# Reading a nanobody interface with a MazF family protein

The target is a bacterial MazF family transcriptional regulator: MSQSPRRGDIWITDTGIRVLIISSTVYNEIPSEPTVIVVPVFDTEPDTGFGVDLGENDWAAPGLIASLRKARLTELRRRIGIQALTDVNNMLFRILATPDR

The starting nanobody is: QVQLQESGGGLVQPGGSLRLSCAASGFLFDKDVLSWVRQAPGEGREWVSAIIWKQGVKYYADSVKGRFTIARDNVKNTLYLLMDSLKSDDTAVYYCARAKSILDPDDPDTIWGQGTQVTVSS

Modelled complex:
């Protein structure tokens, strides 16, 4: 029995750290791809002003976007709604649209 | 070249409080992840709390939320764990650790202190 991480999932990892899956579910289902793209989720708002409130005391830190092996995901915690996911997308675009390179 | 030294452990009764300190010698970089990790005899490591040094974002394990507080002092280059409402389940050796990534805190390049014993017993 297998479970592919879905875009918008918050998973608990094998060290207890929470992550938000931001890679598309189609990408995550590619059998030869061992990783997903994630944003870490914290209990507190980032001081940088680039945090995203996901509700339920979950704060995404999109500036810490990274690749993570699927094998490190241990437990689905919850799935966020479309508006929260849109907010994360918008923050990523703000971070990536740095004008001087 | 960062070296970490924990202190503040001891014997307390259930419901008691302790403050652990982790003094860092050497420089901590802005994206360094400082963690408190505990290990009870015969059990695996548990990442109890973490902070990203510059951003100040904090993580707490569900088992300690509302009871433990992570804090830092940039002037003294010191990390703290304030532990309130202690329970027997909190008995463990507590380690301070510095990792380069929140997503891989168990990387072999992670720097560990020597640990300080916390015992919660009536």
């Amino acid at each position: 029995m297998s479970q592919s991480p879905r875009r918008g999932d918050i998973w608990i990892t094998d060290t207890g750290i929470r992550v938000l899956i931001i890679s598309s579910t189609v990408y995550n289902e590619i059998p030869s791809e061992p990783t997903v793209i994630v944003v870490p989720v914290f209990d507190t708002e980032p001081d940088t002003g680039f945090g995203v409130d996901l509700g339920e005391n979950d704060w995404a830190a999109p500036g810490l976007i990274a690749s993570l092996r699927k094998a490190r995901l241990t437990e689905l915690r919850r799935r966020i709604g479309i508006q929260a996911l849109t907010d994360v997308n918008n923050m990523l675009f703000r971070i990536l649209a740095t004008p001087d390179r | 070249q960062v070296q970490l030294q924990e202190s503040g452990g001891g014997l307390v009764q259930p419901g008691g409080s302790l403050r652990l300190s982790c003094a860092a010698s050497g420089f901590l970089f802005d994206k360094d992840v400082l963690s408190w990790v505990r290990q009870a005899p015969g059990e695996g490591r548990e990442w109890v709390s973490a902070i990203i040094w510059k951003q100040g974002v904090k993580y707490y394990a569900d088992s300690v939320k509302g009871r433990f507080t992570i804090a830092r002092d940039n002037v003294k280059n010191t990390l703290y764990l304030l532990m309130d409402s202690l329970k027997s389940d909190d008995t463990a050796v507590y380690y301070c650790a510095r990792a380069k990534s929140i997503l891989d805190p168990d990387d072999p390049d992670t720097i560990w202190g020597q640990g300080t014993q916390v015992t919660v017993s009536s």

Its CDR2 loop lies along target Phe42 to Thr48, with Lys58 hydrogen bonding backbone to backbone with target Asp43. In CDR3, Ile102 rests on the target's hydrophobic Ile17, Pro40 and Phe42, while Asp104 and Asp106 form salt bridges with target Arg72.

All structures and outcomes here are predicted, not measured. Each mutant is compared with the baseline, the best design so far. Numbering is sequential along each chain, and changes are always in the nanobody.

## 1. K58I and D104S

K58I with D104S leaves the modelled interaction about level. Ile58 keeps the backbone bond to target Asp43, trading the one to Thr44 for packing against Ile17 and Phe42. Ser104 gives up the salt bridge to target Arg72, and binder Val57 loses its packing, so gains and losses may cancel.

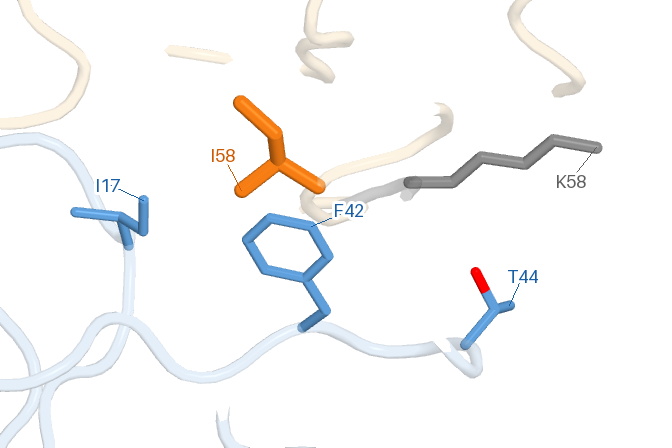
K58I, old side chain gray and new orange, with target Ile17, Phe42 and Thr44 in blue. Only one of the repeated predictions is pictured each time, with dashes for its possible hydrogen bonds; a bond that most other predictions lack is treated as absent in the text.

## 2. K58E

K58E weakens the modelled interaction. No reliable pose emerges, but a plausible cause is repulsion between the new carboxylate and target Asp43.

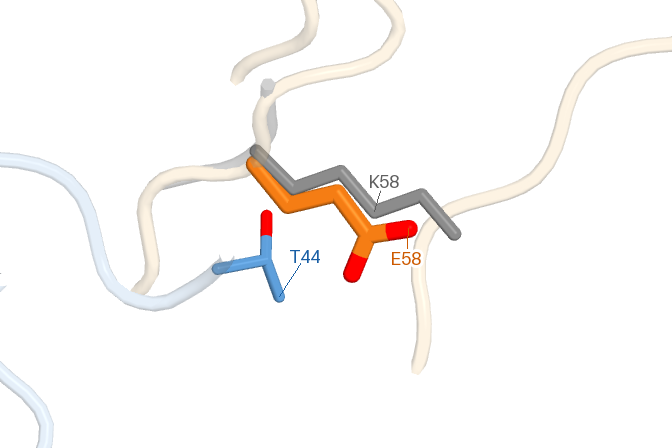
K58E beside target Thr44.

## 3. Q55E, V57A and D109R

With Q55E, V57A and D109R, the modelled interaction gets weaker. In the baseline, Gln55 touches target Thr48, Val57 touches target Phe42 and Pro46, and Asp109 has no consistent partner. The mutant cannot be placed with confidence, and no single change can take the blame.

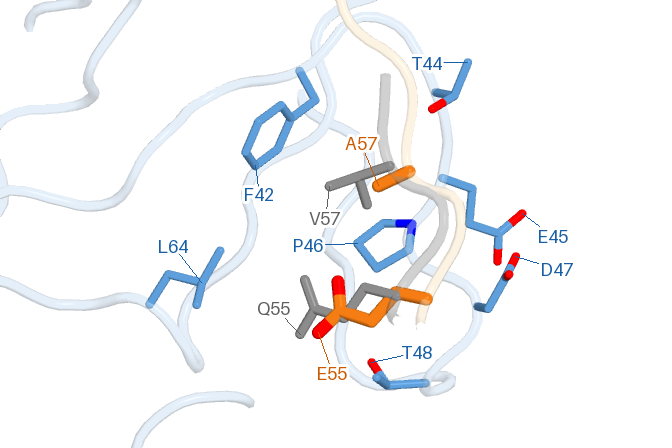
V57A and Q55E overlaid on the baseline pose, near target Phe42, Pro46, Asp47 and Thr48.

## 4. Y59M

Y59M gives a weaker modelled interaction. Tyr59 lies against target Gly16 and Ile17 and hydrogen bonds to the Gly16 backbone. Methionine leaves the pose uncertain, perhaps because a flexible chain substitutes poorly for a flat ring.

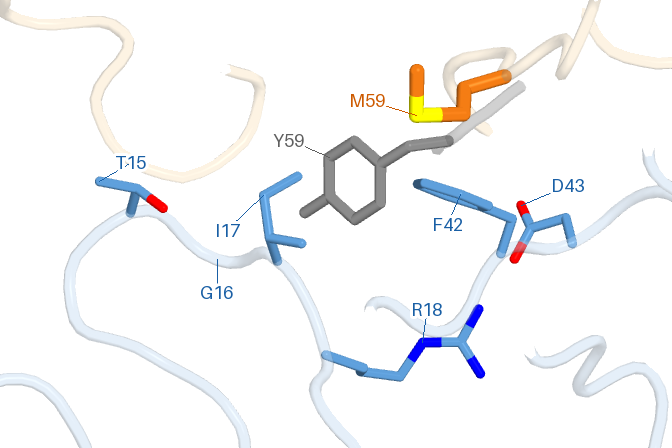
Y59M near target Gly16, Ile17 and Phe42.

## 5. V57N, P105L and D106G

The modelled interaction hardly moves with V57N, P105L and D106G. Asn57 still meets target Phe42 and Pro46, but Leu105 only grazes target Thr15, and both salt bridges to target Arg72 disappear. Those charge pairs seem dispensable in this combination.

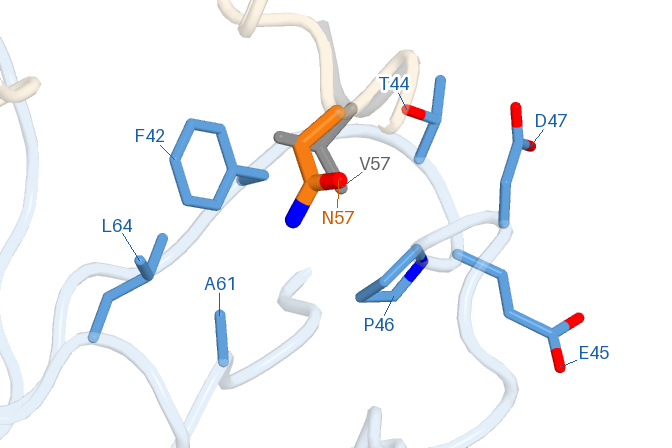
V57N near target Phe42 and Pro46.

## 6. I102V and D104R

I102V and D104R make the modelled interaction much stronger, and this mutant becomes the baseline. Val102, one carbon smaller, still covers target Ile17, Pro40 and Phe42. Arg104 swaps the salt bridge with target Arg72 for a hydrogen bond to the target's Ser67 backbone, and binder Leu103 also loses its bond to Arg72. Either change, or both, could be responsible.

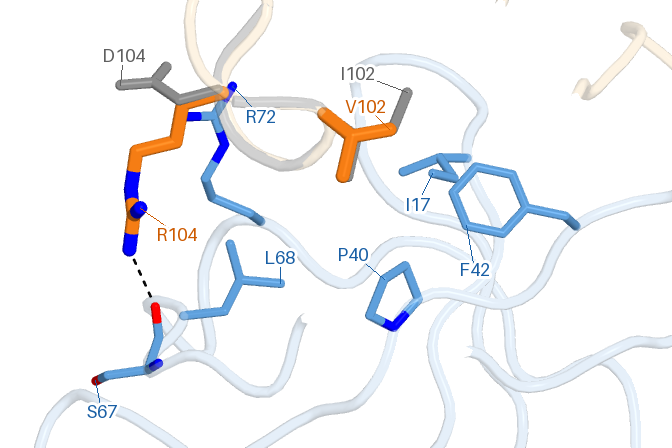
I102V and D104R with target Ile17, Pro40, Phe42, Ser67 and Arg72.

## 7. Q55S and V102I

Combining Q55S and V102I weakens the modelled interaction. The shorter Ser55 loses target Thr48 and only brushes Asp47. Ile102 meets the same target residues as valine, so the cost may lie in the lost packing, in subtle crowding by isoleucine, or in both.

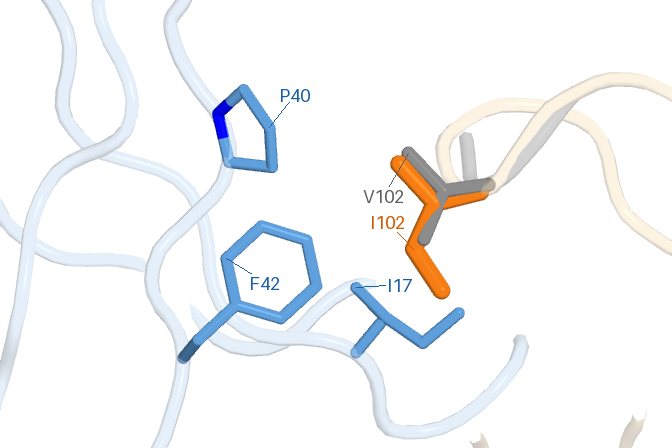
V102I against target Ile17, Pro40 and Phe42.

## 8. Y59V

The modelled interaction gets far weaker with Y59V. In this baseline, Tyr59 leans on target Ile17 and Phe42. Short, branched valine probably cannot span that surface, and the mutant finds no dependable pose.

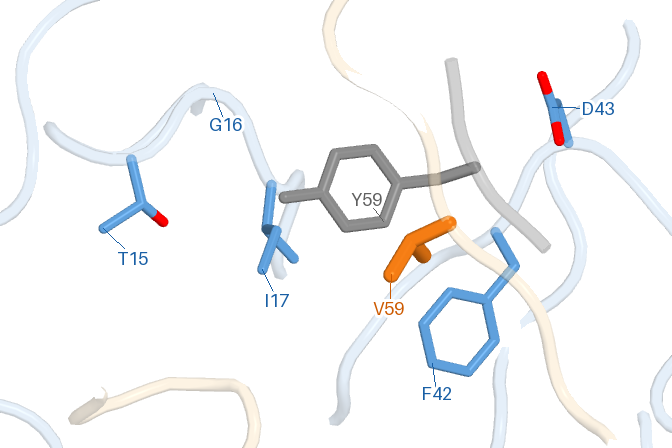
Y59V near target Gly16, Ile17 and Phe42.

## 9. I52Y

I52Y makes the modelled interaction weaker. Tyr52 keeps target Phe42 and reaches Leu64, while binder Tyr59 gains contact with target Gly16. These added contacts do not explain the loss.

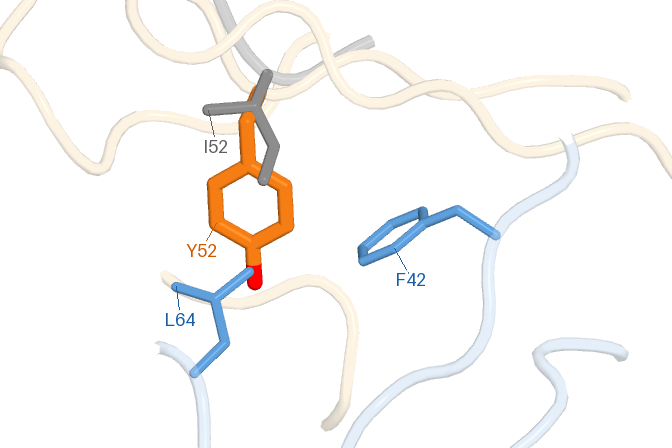
I52Y with target Phe42 and Leu64.

## 10. V57L, Y59I and V102E

Together, V57L, Y59I and V102E sharply weaken the modelled interaction. There is no trustworthy pose to inspect, but two causes are plausible: position 59 loses its ring, and Glu102 brings a charge to the target's greasy Ile17, Pro40 and Phe42 patch.

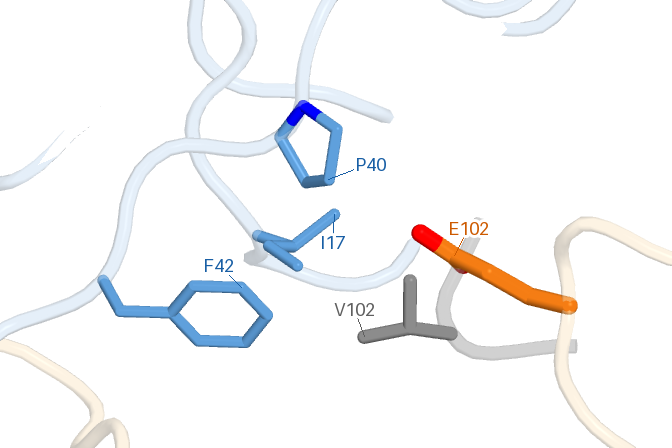
V102E overlaid on the baseline pose, with target Ile17, Pro40 and Phe42.

## 11. V57L, K58N and R104K

After V57L, K58N and R104K, the modelled interaction is essentially unchanged, and the baseline stays. Leu57 retains target Phe42 and Pro46. Asn58 preserves the bonds to target Asp43 and Thr44, as suits contacts made through the backbone. Lys104 drops the bond to target Ser67, suggesting that bond is not essential.

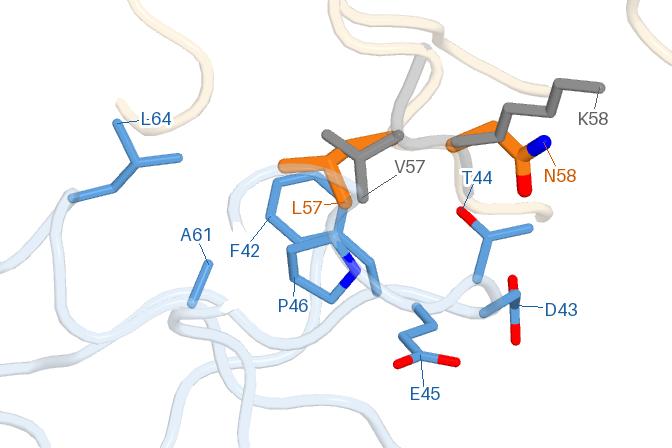
V57L and K58N along target Phe42, Asp43, Thr44 and Pro46.

## 12. V57A

V57A alone strengthens the modelled interaction and joins the baseline. Alanine still touches target Phe42 and Pro46, while binder Gln55 gains packing on Pro46 and a backbone bond to target Asp47. The smaller side chain may let the loop settle closer. In mutant 3, the accompanying changes or the earlier baseline presumably masked this benefit.

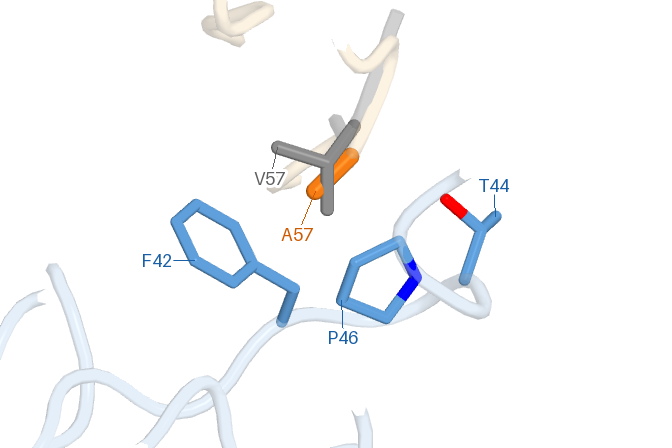
V57A with target Phe42, Thr44 and Pro46.

## 13. K58P

K58P leaves the modelled interaction much weaker. Pro58 keeps the backbone bond to target Asp43 but loses the one to Thr44, and binder Gln55 slips off target Pro46. Proline lacks an amide hydrogen and restricts the backbone, either of which could disturb this pairing.

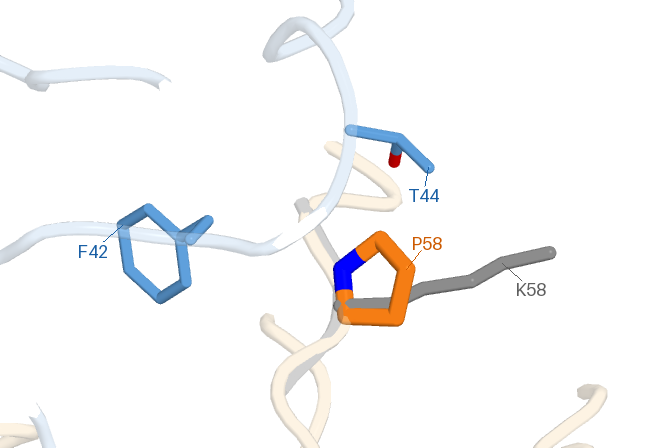
K58P beside target Phe42 and Thr44.

## 14. Y59L and L103Y

Y59L plus L103Y yields a weaker modelled interaction. Where Leu103 touches target Val38, Tyr103 spreads across a patch that includes Val19, Pro40 and Leu68. Leu59, however, abandons target Gly16 and Ile17 for Phe42, and binder Trp47 loses target Thr15. Losing the ring at 59 may outweigh the extra packing.

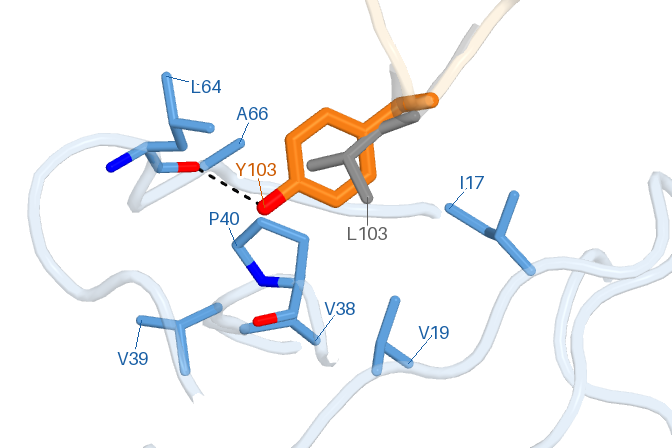
L103Y among target Ile17, Val19, Val38, Pro40, Leu64 and Ala66.

## 15. V102I and P105L

With V102I and P105L, the modelled interaction weakens greatly. The pose shifts: Ile102 holds target Phe42 but loses Ile17 and Pro40, and Leu105 leaves target Thr15. Since P105L is tolerated in mutant 5, its effect may depend on the surrounding loop.

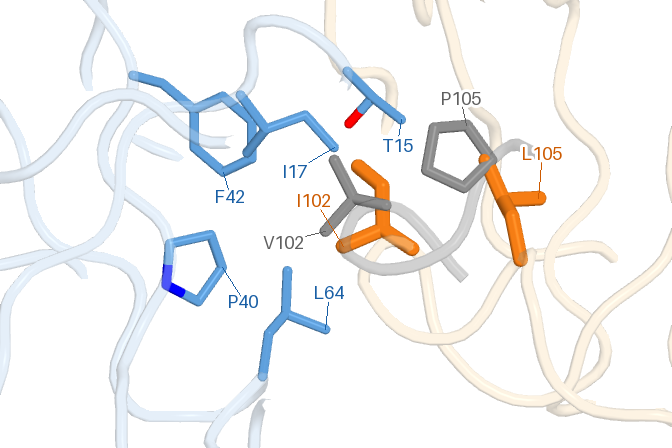
V102I and P105L with target Thr15, Ile17, Pro40 and Phe42.

## 16. I52L, G56A and Y59F

The modelled interaction gets stronger with I52L, G56A and Y59F, and all three enter the baseline. Leu52 reaches target Leu64 as well as Phe42, while Ala56, like glycine, only skims target Thr44 and Asp47. Phe59 stays on target Gly16 and Ile17 without tyrosine's hydrogen bond, suggesting that the ring matters more than the hydroxyl. The individual contributions cannot be separated.

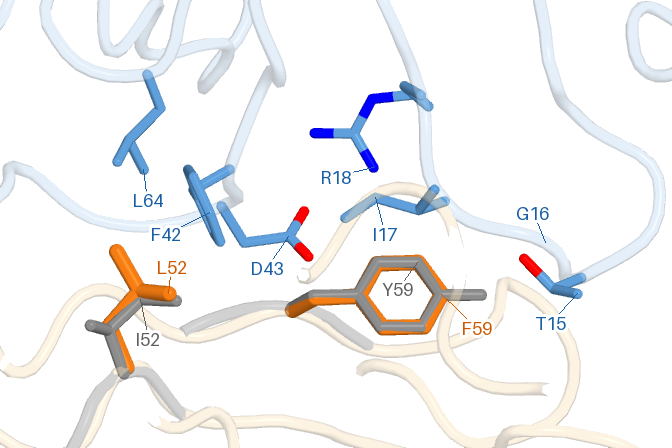
Y59F and I52L with target Gly16, Ile17, Phe42 and Leu64.

## 17. A56G and D106P

A56G and D106P make the modelled interaction far weaker. Position 56 keeps its glancing contacts, but Pro106 loses the salt bridge to target Arg72. Binder Leu103 and Pro105 also lift off target Val38 and Thr15, respectively. Glycine at 106 is tolerated in mutant 5, so loop distortion seems a likelier cause than lost charge alone.

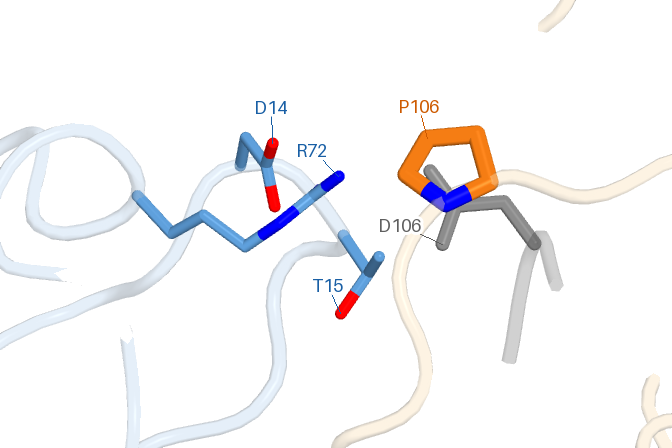
D106P near target Asp14, Thr15 and Arg72.

## 18. L52I, V102I and D106P

L52I, V102I and D106P produce a much weaker modelled interaction. Ile52 no longer reaches target Leu64, while Ile102 keeps valine's partners. The CDR3 contacts with target Arg72, Val38 and Thr15 vanish as in mutant 17, which points toward the shared proline.

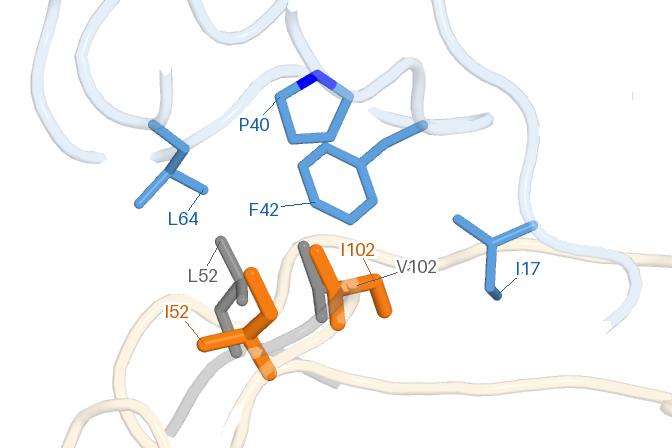
V102I and L52I with target Ile17, Pro40, Phe42 and Leu64.

## What this target wants

Mutant 16 is the best of the series, with a modelled interaction far stronger than the starting design's. It carries I52L, G56A, V57A, Y59F, I102V and D104R: QVQLQESGGGLVQPGGSLRLSCAASGFLFDKDVLSWVRQAPGEGREWVSAILWKQAAKFYADSVKGRFTIARDNVKNTLYLLMDSLKSDDTAVYYCARAKSVLRPDDPDTIWGQGTQVTVSS

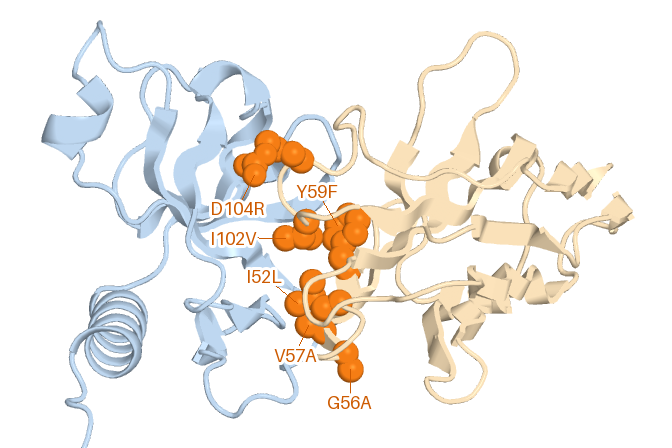
The final complex, target pale blue and nanobody pale orange, with side chains that differ from the start as orange spheres.

The predictions favor compact hydrophobic side chains around target Phe42: leucine at binder position 52, alanine at 57 and valine at 102, although only alanine's benefit is seen in isolation. They also favor an aromatic ring at 59 against target Gly16 and Ile17, and a residue at 58 that preserves the backbone bonds to target Asp43 and Thr44.

Around that core, binder Leu103 covers target Val38 and Pro40, and binder Trp47 and Pro105 meet target Thr15. Binder Asp62, Lys65 and Asp106 pair with target Arg77, Asp43 and Arg72, respectively.

The predictions disfavor glutamate or proline at 58, tyrosine at 52 and the nonaromatic residues tried at 59. Judging from combined changes, proline at 106 and isoleucine or glutamate at 102 are also best avoided. On this surface, a close fit appears to count for more than added bulk.